Changing a minibinder against an Asp23/Gls24 family protein

The target is an Asp23/Gls24 family envelope stress response protein from a Caldilineae bacterium.

Target sequence: MMIDANSPPAGRVTIAPQVLTTIVRQTTLGTEGVQSLAARRPPKRSRVRGRRAVEPGIEVIVSGGEVHVVLHINADPDANMVNLARTLQKEVAYAIKHIVGMGVSGVDVFIDNVTYPNSFATL

Starting minibinder, 66 residues: SREERLERAVERLIERFEKKFEKLRKKIRAAKGNPERRRELREQWKQYLREMIQELVDLQAAAEQQ

Predicted starting complex, target first:
């Protein structure tokens, strides 16, 4: 009858990176004023401390039990961009901190295109 | 292996919820011009998020108790 006493609670903070990116993606896409995530993939970085997960428009870095998120989004043309960015910072931080239970060191929001209709793309 | 089974269970759970989010995203787009309906759909979106996270937490807790 062996009880694994070496299963420390620390395992509860070991969330698979794909879980974090899924939560960030769905929180972002569920926020009013977000048209889409940017199509570009975050560029390669020099080796970062901790674990890094990327997908188009999203970069997540987990270090020391804290999560740093970088978002690149396309916004609806009628959105107030300052309010949208603040809302995203609040909603993503809330999801990570209070629903997932991990610390948040920052959420950076970049609005790559506000309304980038085909006329801007032809420039 | 047990680790591979957990990984696959996490993937299946994520895929299941991704389908729910996809359906909701389509409904939100279809409800353009109806702000009350869009608000209701976004609340359901938040509920699916909470459910997905709770199930993921439960999966990882169970695997750690082996």
């Amino acid at each position: 009858m062996m009880i694994d006493a070496n299963s420390p609670p620390a395992g509860r903070v070991t969330i698979a990176p794909q879980v974090l990116t899924t939560i960030v993606r769905q929180t972002t896409l569920g926020t009013e004023g977000v048209q889409s995530l940017a199509a570009r993939r975050p560029p390669k970085r020099s080796r970062v401390r901790g674990r890094r997960a990327v997908e188009p428009g999203i970069e997540v870095i987990v270090s020391g039990g804290e999560v740093h998120v970088v978002l690149h989004i396309n916004a609806d043309p009628d959105a107030n961009m300052v309010n949208l960015a603040r809302t995203l910072q609040k909603e993503v931080a809330y999801a990570i901190k209070h629903i997932v239970g991990m610390g948040v060191s920052g959420v950076d929001v970049f609005i790559d295109n506000v309304t980038y209709p085909n006329s801007f793309a032809t420039l | 292996s047990r680790e591979e089974r957990l990984e696959r269970a996490v993937e299946r759970l994520i895929e299941r919820f991704e389908k729910k989010f996809e359906k909701l995203r389509k409904k939100i787009r279809a409800a353009k011009g109806n702000p009350e309906r869009r608000r209701e759909l976004r609340e359901q979106w938040k509920q699916y998020l909470r459910e997905m996270i709770q199930e993921l937490v439960d999966l990882q807790a169970a695997a750690e108790q082996q």

Every structure and binding outcome here comes from prediction, and none has been measured.

Round 1. We begin with Arg42→Tyr + Glu64→Gln, and predicted affinity increases. Arg42, in the binder's second helix, forms a salt bridge with target Glu32 and a hydrogen bond to the backbone of target Gly30. Tyrosine gives up those bonds and rests against both residues. Glycine has no side chain, so it may offer a good surface for a flat ring. Binder position 64 only grazes target Arg12 before and after, which makes the tyrosine the likelier contributor, though we cannot separate the two. Both changes enter the working design.

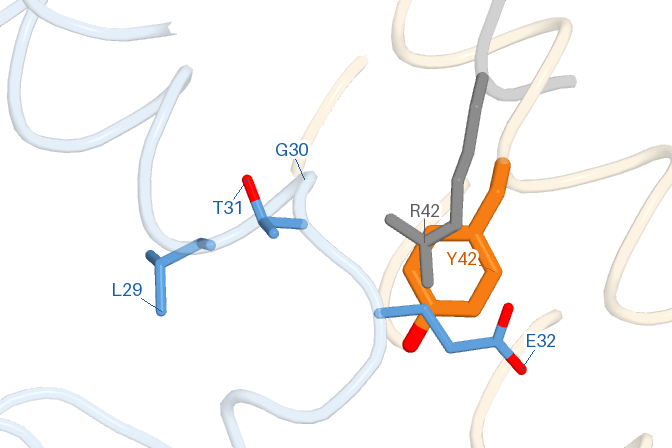
Arg42→Tyr beside target Gly30 and Glu32, with the old side chain gray, the new one orange and the target's residues blue. Throughout, dashed lines are the polar contacts of just the one model drawn; the description keeps to bonds found in a majority of the models.

Round 2. With Tyr42→Lys + Gln60→Leu, predicted affinity falls sharply. Lysine hydrogen-bonds to the backbone of target Leu29, but the ring's contacts with target Gly30 and Glu32 are gone. Farther along the helix, binder position 60 trades light contact with target Thr14 and Ile15 for equally light contact with Ile15 and Ile99. The binder also shifts on the target. Losing the ring may be the main cost, and we keep neither change.

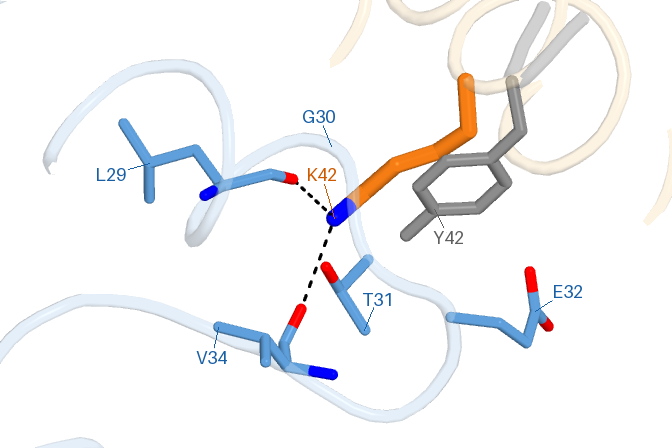
Tyr42→Lys, with target residues Leu29 through Glu32.

Round 3. Phe21→His + Tyr42→His is strongly disfavored by the calculation. In the binder's first helix, His21 stays against target Gln26, as phenylalanine does, and adds a hydrogen bond to it, but binder Glu18 loses its own bond to that glutamine. Binder His42 only brushes target Gly30. A smaller, more polar ring seems a poor substitute at one or both sites, so the working design stands.

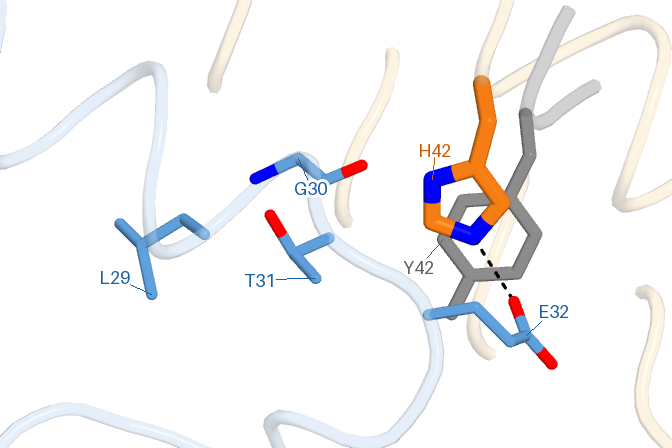
Tyr42→His near target Gly30 and Glu32.

Round 4. For Glu3→Arg + Val57→Pro, the predicted effect is strongly negative. Binder position 3 has no lasting contact with the target in either form, and position 57 loses only a faint touch on target Ile99. Those contacts hardly explain the drop. Proline, however, lacks the backbone amide hydrogen that a helix needs, and it probably disturbs the binder's second helix. The pair is dropped.

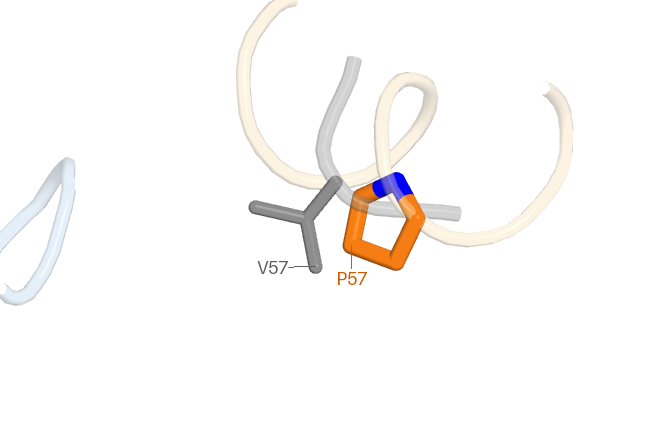
Val57→Pro, with the old binder laid onto the new pose and no target residue close enough to draw.

Round 5. Next is Phe21→Glu alone, and predicted affinity decreases greatly. The glutamate still lies against target Gln26 and gains a salt bridge with target Arg25. Yet binder Glu18 loses its hydrogen bond to target Gln26, and binder Trp45 loses its bond to that residue's backbone. Phenylalanine may help hold these neighbors in place, a job that a new charge pair does not replace. We keep Phe21.

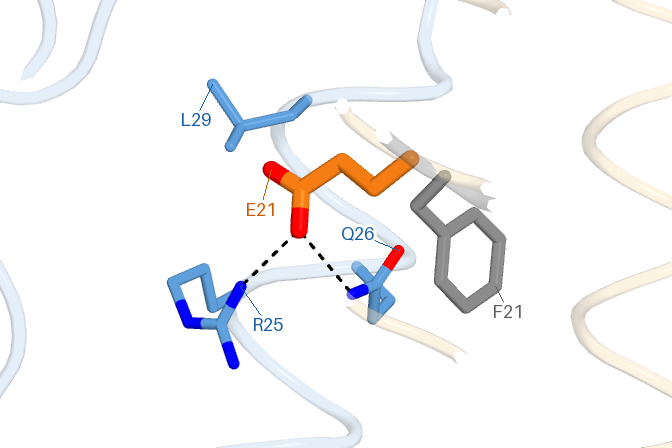
Phe21→Glu, with target Arg25, Gln26 and Leu29.

Round 6. With Trp45→Tyr + Arg50→Tyr, predicted affinity rises. Binder Tyr45 preserves tryptophan's hydrogen bond to the backbone of target Gln26 and its contact with target Gly30. It gives up target Leu29 but bonds to the Gln26 side chain as well. Binder Arg50 has no stable partner on the target, whereas Tyr50 settles against target Tyr94 and Ile99, an aromatic and aliphatic surface suited to a ring. Nearby, binder Lys46 gains a salt bridge with target Glu91. Either change could be helping, and both are carried forward.

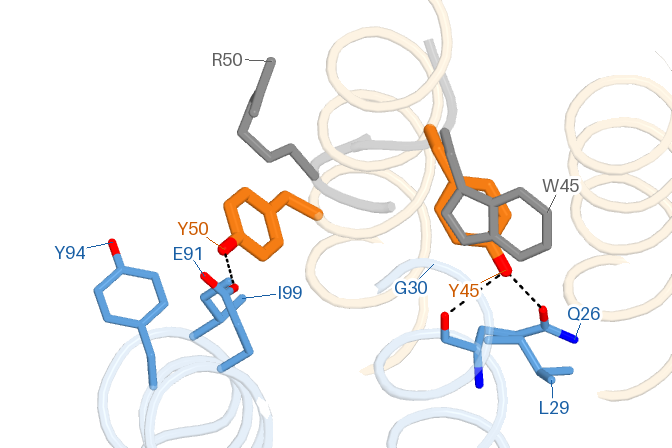
Trp45→Tyr + Arg50→Tyr, with target Gln26, Gly30, Glu91, Tyr94 and Ile99.

Round 7. Val10→Ala + Gln54→Lys leaves predicted affinity about where it is. Shortening binder position 10, in the first helix, removes a marginal contact with target Val19, while Lys54 sits more fully against target Ile99 than glutamine does. Binder Arg38 also gains a salt bridge with target Glu32, and binder Ile53 reaches target Val100. These additions bring no clear benefit, and the working design stays as it is.

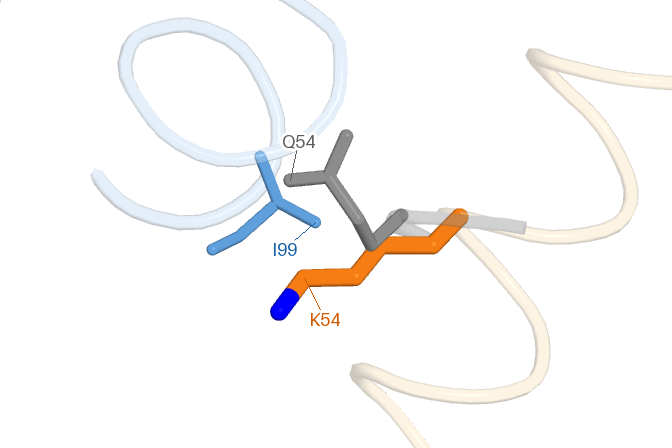
Gln54→Lys beside target Ile99.

Round 8. Tyr45→Glu + Gln65→Asn has a large negative predicted effect. Binder Glu45 only skims target Gln26 and Gly30, without tyrosine's hydrogen bonds to the glutamine's backbone and side chain. Binder position 65 makes no lasting contact either way. The likely reading is that position 45 needs a large ring carrying a hydrogen-bond donor, which tryptophan and tyrosine both supply. We discard the pair.

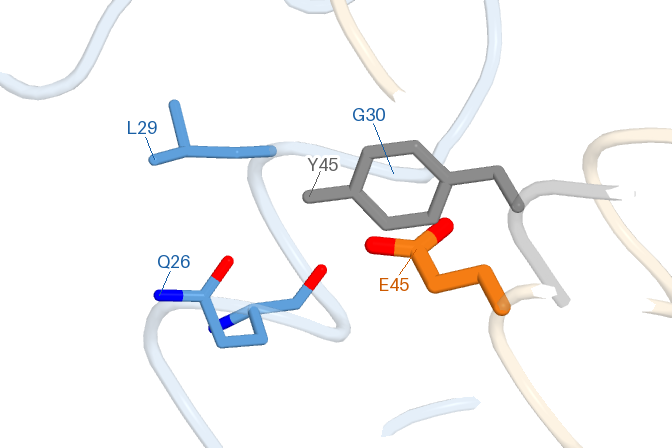
Tyr45→Glu, with target Gln26, Leu29 and Gly30.

Round 9. On its own, Tyr50→Lys is disfavored by the calculation. Lysine loses the ring's contacts with target Tyr94 and Ile99 and, like the original arginine, finds no stable partner. Other losses include the salt bridge from binder Lys46 to target Glu91. This single change shows that Tyr50 matters to the prediction, probably because it covers a patch that flexible, charged side chains leave open. Tyr50 stays.

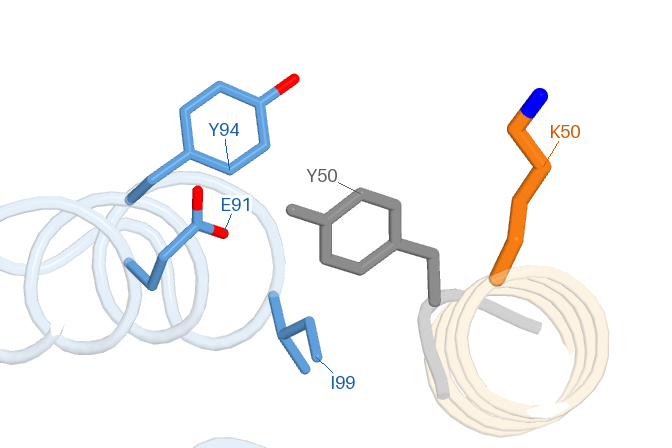
Tyr50→Lys, with target Glu91, Tyr94 and Ile99.

Round 10. Now take Arg38→Tyr + Ile53→Tyr: predicted affinity falls steeply. Binder Tyr38 makes fuller contact with target Glu32 than arginine does. Binder Ile53 fits against target Ile23 and Ile99, while Tyr53 leaves Ile23, lies against target Ala95 and Ile99, and hydrogen-bonds to target Thr27. The binder moves, and its Tyr50, Met52 and Val57 each lose a contact. The ring may be too bulky for this nonpolar site between target helices. Neither change is kept.

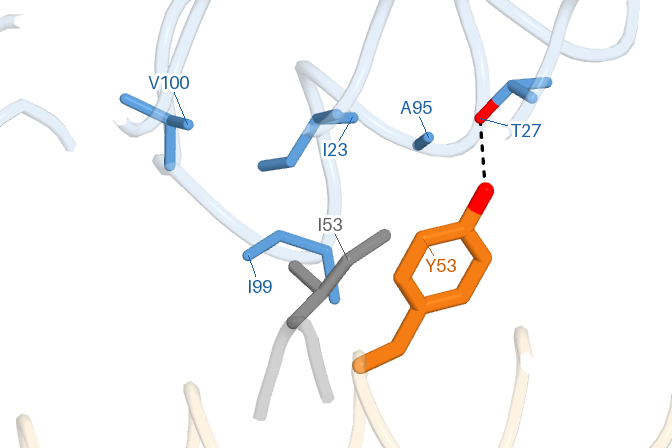
Ile53→Tyr among target Ile23, Thr27, Ala95, Ile99 and Val100.

Round 11. For Phe21→Tyr + Ile53→Leu, the predicted effect is strongly negative. Binder Tyr21 keeps the contact with target Gln26, but binder Leu53 holds only target Ile99 and lets go of Ile23. The binder repositions, with its Leu49 moving from target Gln26 and Thr27 to Ile23. Together with the previous round, this suggests that isoleucine's shape matters, although the added hydroxyl at position 21 could share the blame. We retain both original residues.

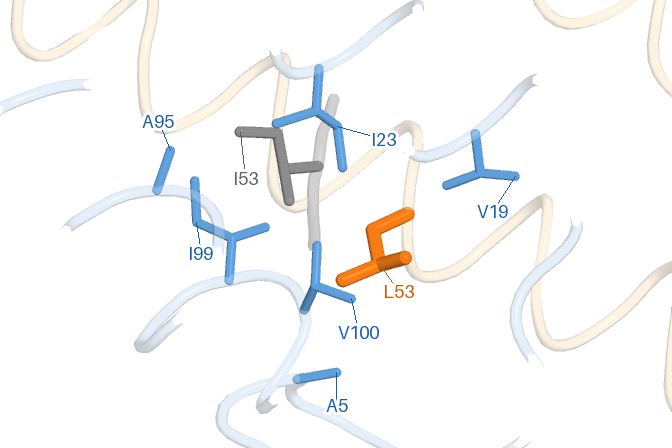
Ile53→Leu, with target Val19, Ile23, Ala95, Ile99 and Val100.

Round 12. The single change Gln60→Tyr is favored by the calculation. Near the end of the binder's second helix, glutamine rests against target Ile15, and tyrosine spans both Val13 and Ile15 in that target loop. Binder Ile53 gains contact with target Val100, while binder Gln64 eases away from target Val13. A broad ring plausibly covers these nonpolar side chains better than a polar amide can. Tyr60 joins the working design.

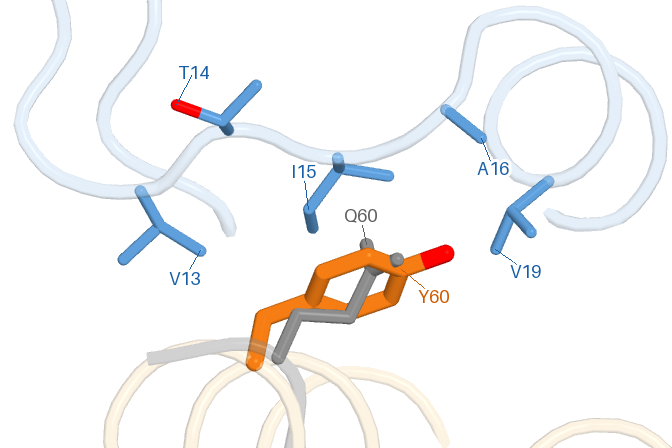
Gln60→Tyr, with target Val13 through Ala16 and Val19.

Round 13. With Tyr42→Lys + Val57→Ala, predicted affinity decreases sharply. Binder Lys42 offers only a glancing contact with target Glu32, where the ring covers Gly30 as well. Binder Val57 lies against target Val13 and Val100, but alanine meets target His98 instead. The binder shifts, and its Tyr45 loses the backbone bond to target Gln26. Both changes remove packing that may hold the helix in position, and both are set aside.

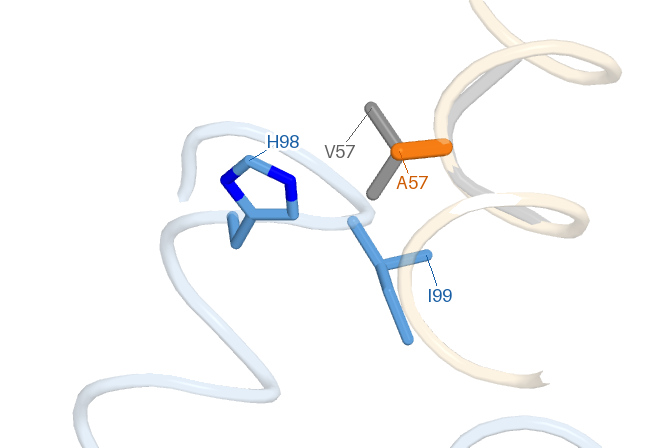
Val57→Ala near target His98 and Ile99, with the old binder laid onto the new pose.

Round 14. Arg38→Met has an essentially neutral predicted effect. In the working design, binder Arg38 forms a salt bridge with target Glu32, which methionine only grazes. That bridge comes and goes in earlier rounds and appears to contribute little, perhaps because water competes well for both charges. The working design keeps arginine.

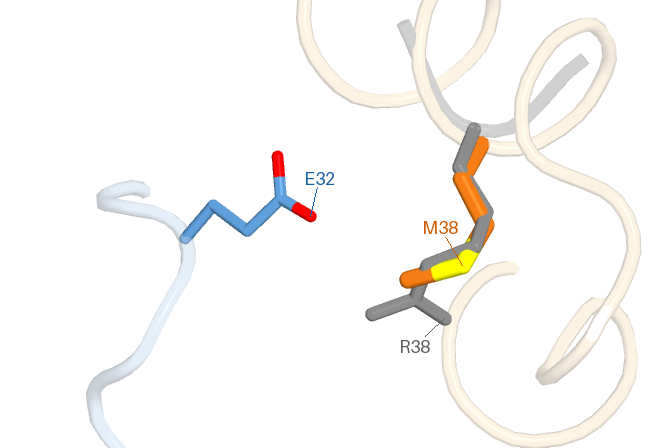
Arg38→Met beside target Glu32.

Round 15. After Ala61→Arg + Gln64→Glu, predicted affinity is about the same. Binder Arg61 makes firmer contact with target Val13 than alanine does, while position 64 goes from brushing target Arg12, Val13 and Thr14 to brushing only Arg12. Binder Tyr45 also loses its backbone bond to target Gln26. The gains and losses may cancel, or each may be small. We carry neither change forward.

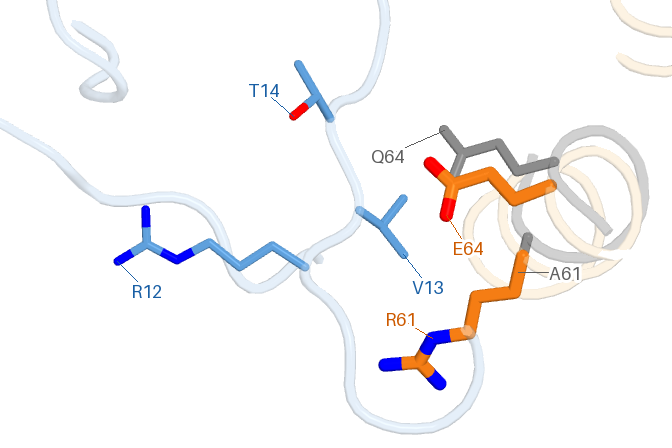
Ala61→Arg + Gln64→Glu, with target Arg12, Val13 and Thr14.

Round 16. Arg25→Leu, in the binder's first helix, is neither favored nor disfavored by the calculation. The arginine hydrogen-bonds to target Gln26 and leans on target Leu29, and leucine keeps just a trace of the latter contact. So a hydrogen bond in a model can be dispensable, here possibly because target Gln26 has other partners. The working design is unchanged.

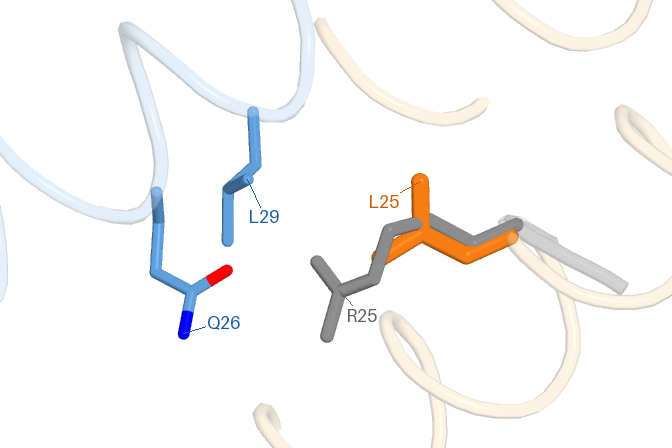
Binder Arg25→Leu, with target Gln26 and Leu29.

Round 17. With Val10→Ala + Glu18→Pro, predicted affinity falls. Binder position 10 stays in faint contact with target Val19, but Pro18 loses glutamate's salt bridge with target Arg25 and its hydrogen bond to target Gln26. Proline may also bend the binder's first helix. Since Val10→Ala is part of a neutral pair in round 7, proline is the likelier cause. We drop both.

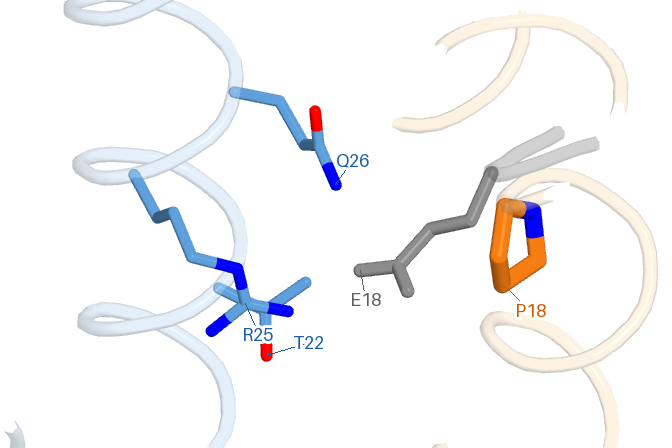
Glu18→Pro, with target Thr22, Arg25 and Gln26.

Round 18. The predicted effect of Tyr50→Met + Tyr60→Ile is negative. In the working design, binder Tyr50 lies against target Tyr94 and Ile99 and hydrogen-bonds to target Glu91, whereas methionine scarcely reaches Ile99. Binder Ile60 keeps target Ile15 but exchanges Val13 for Val19, and binder Leu56 loses contact with target Val19 and Ile23. Nonpolar character alone seems insufficient at one or both positions, so the tyrosines stay.

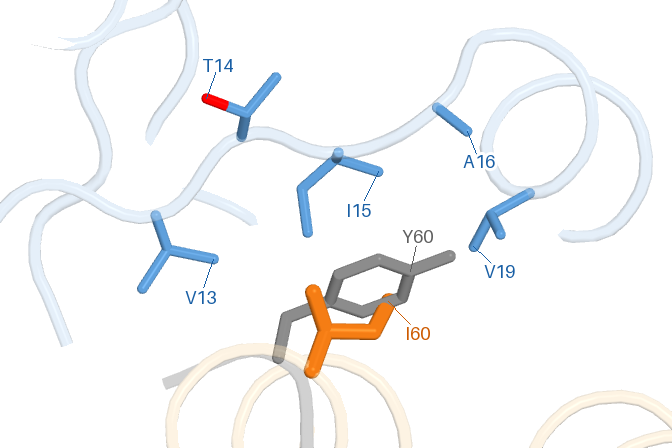
Tyr60→Ile, with target Val13, Ile15 and Val19.

The best design overall is the working design from round 12, which carries Arg42→Tyr + Trp45→Tyr + Arg50→Tyr + Gln60→Tyr + Glu64→Gln. Its predicted affinity is far above that of the starting design, and its interface is modelled with confidence.

Final sequence: SREERLERAVERLIERFEKKFEKLRKKIRAAKGNPERRRELYEQYKQYLYEMIQELVDLYAAAQQQ

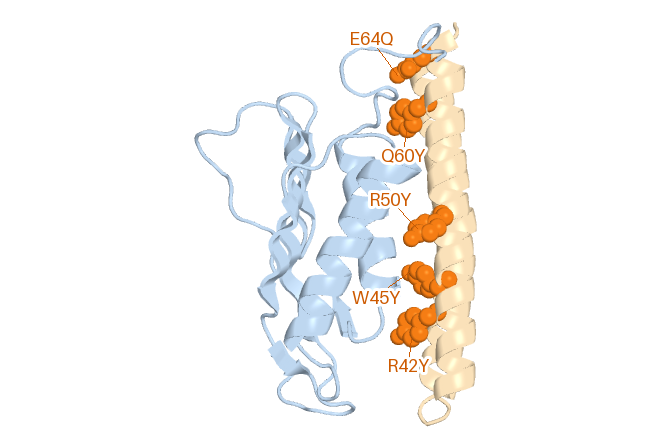
The whole final complex, with the target pale blue, the binder pale orange and the side chains that differ from the start as orange spheres.

So what does this target want? The predictions favor a binder whose second helix presents aromatic rings along a nonpolar face. Binder Tyr42 covers target Gly30 and Glu32, and binder Tyr45 hydrogen-bonds to target Gln26. Binder Tyr50 meets target Glu91, Tyr94 and Ile99, and binder Tyr60 covers target Val13 and Ile15. The evidence is cleanest at positions 50 and 60, where single changes isolate the effect.

Among those rings, the favored design keeps the branched side chains of binder Ile53, against target Ile23, Ile99 and Val100, and binder Val57, against target Val13 and Val100. Binder Leu49, Met52 and Leu56 complete that face, and binder Lys46 pairs with target Glu91, though none of these four is tested. On the binder's first helix, the predictions favor Phe21 beside target Gln26, and probably Glu18 opposite target Arg25. The binder's Arg25 and Arg38 appear more tolerant of change.

The calculation disfavors designs that put proline in a helix, replace the interface rings with charged side chains, or alter the size or shape of binder positions 53 and 57, although much of that evidence comes from paired changes. In these predictions, a new hydrogen bond or salt bridge does not make up for disturbing the fit around it.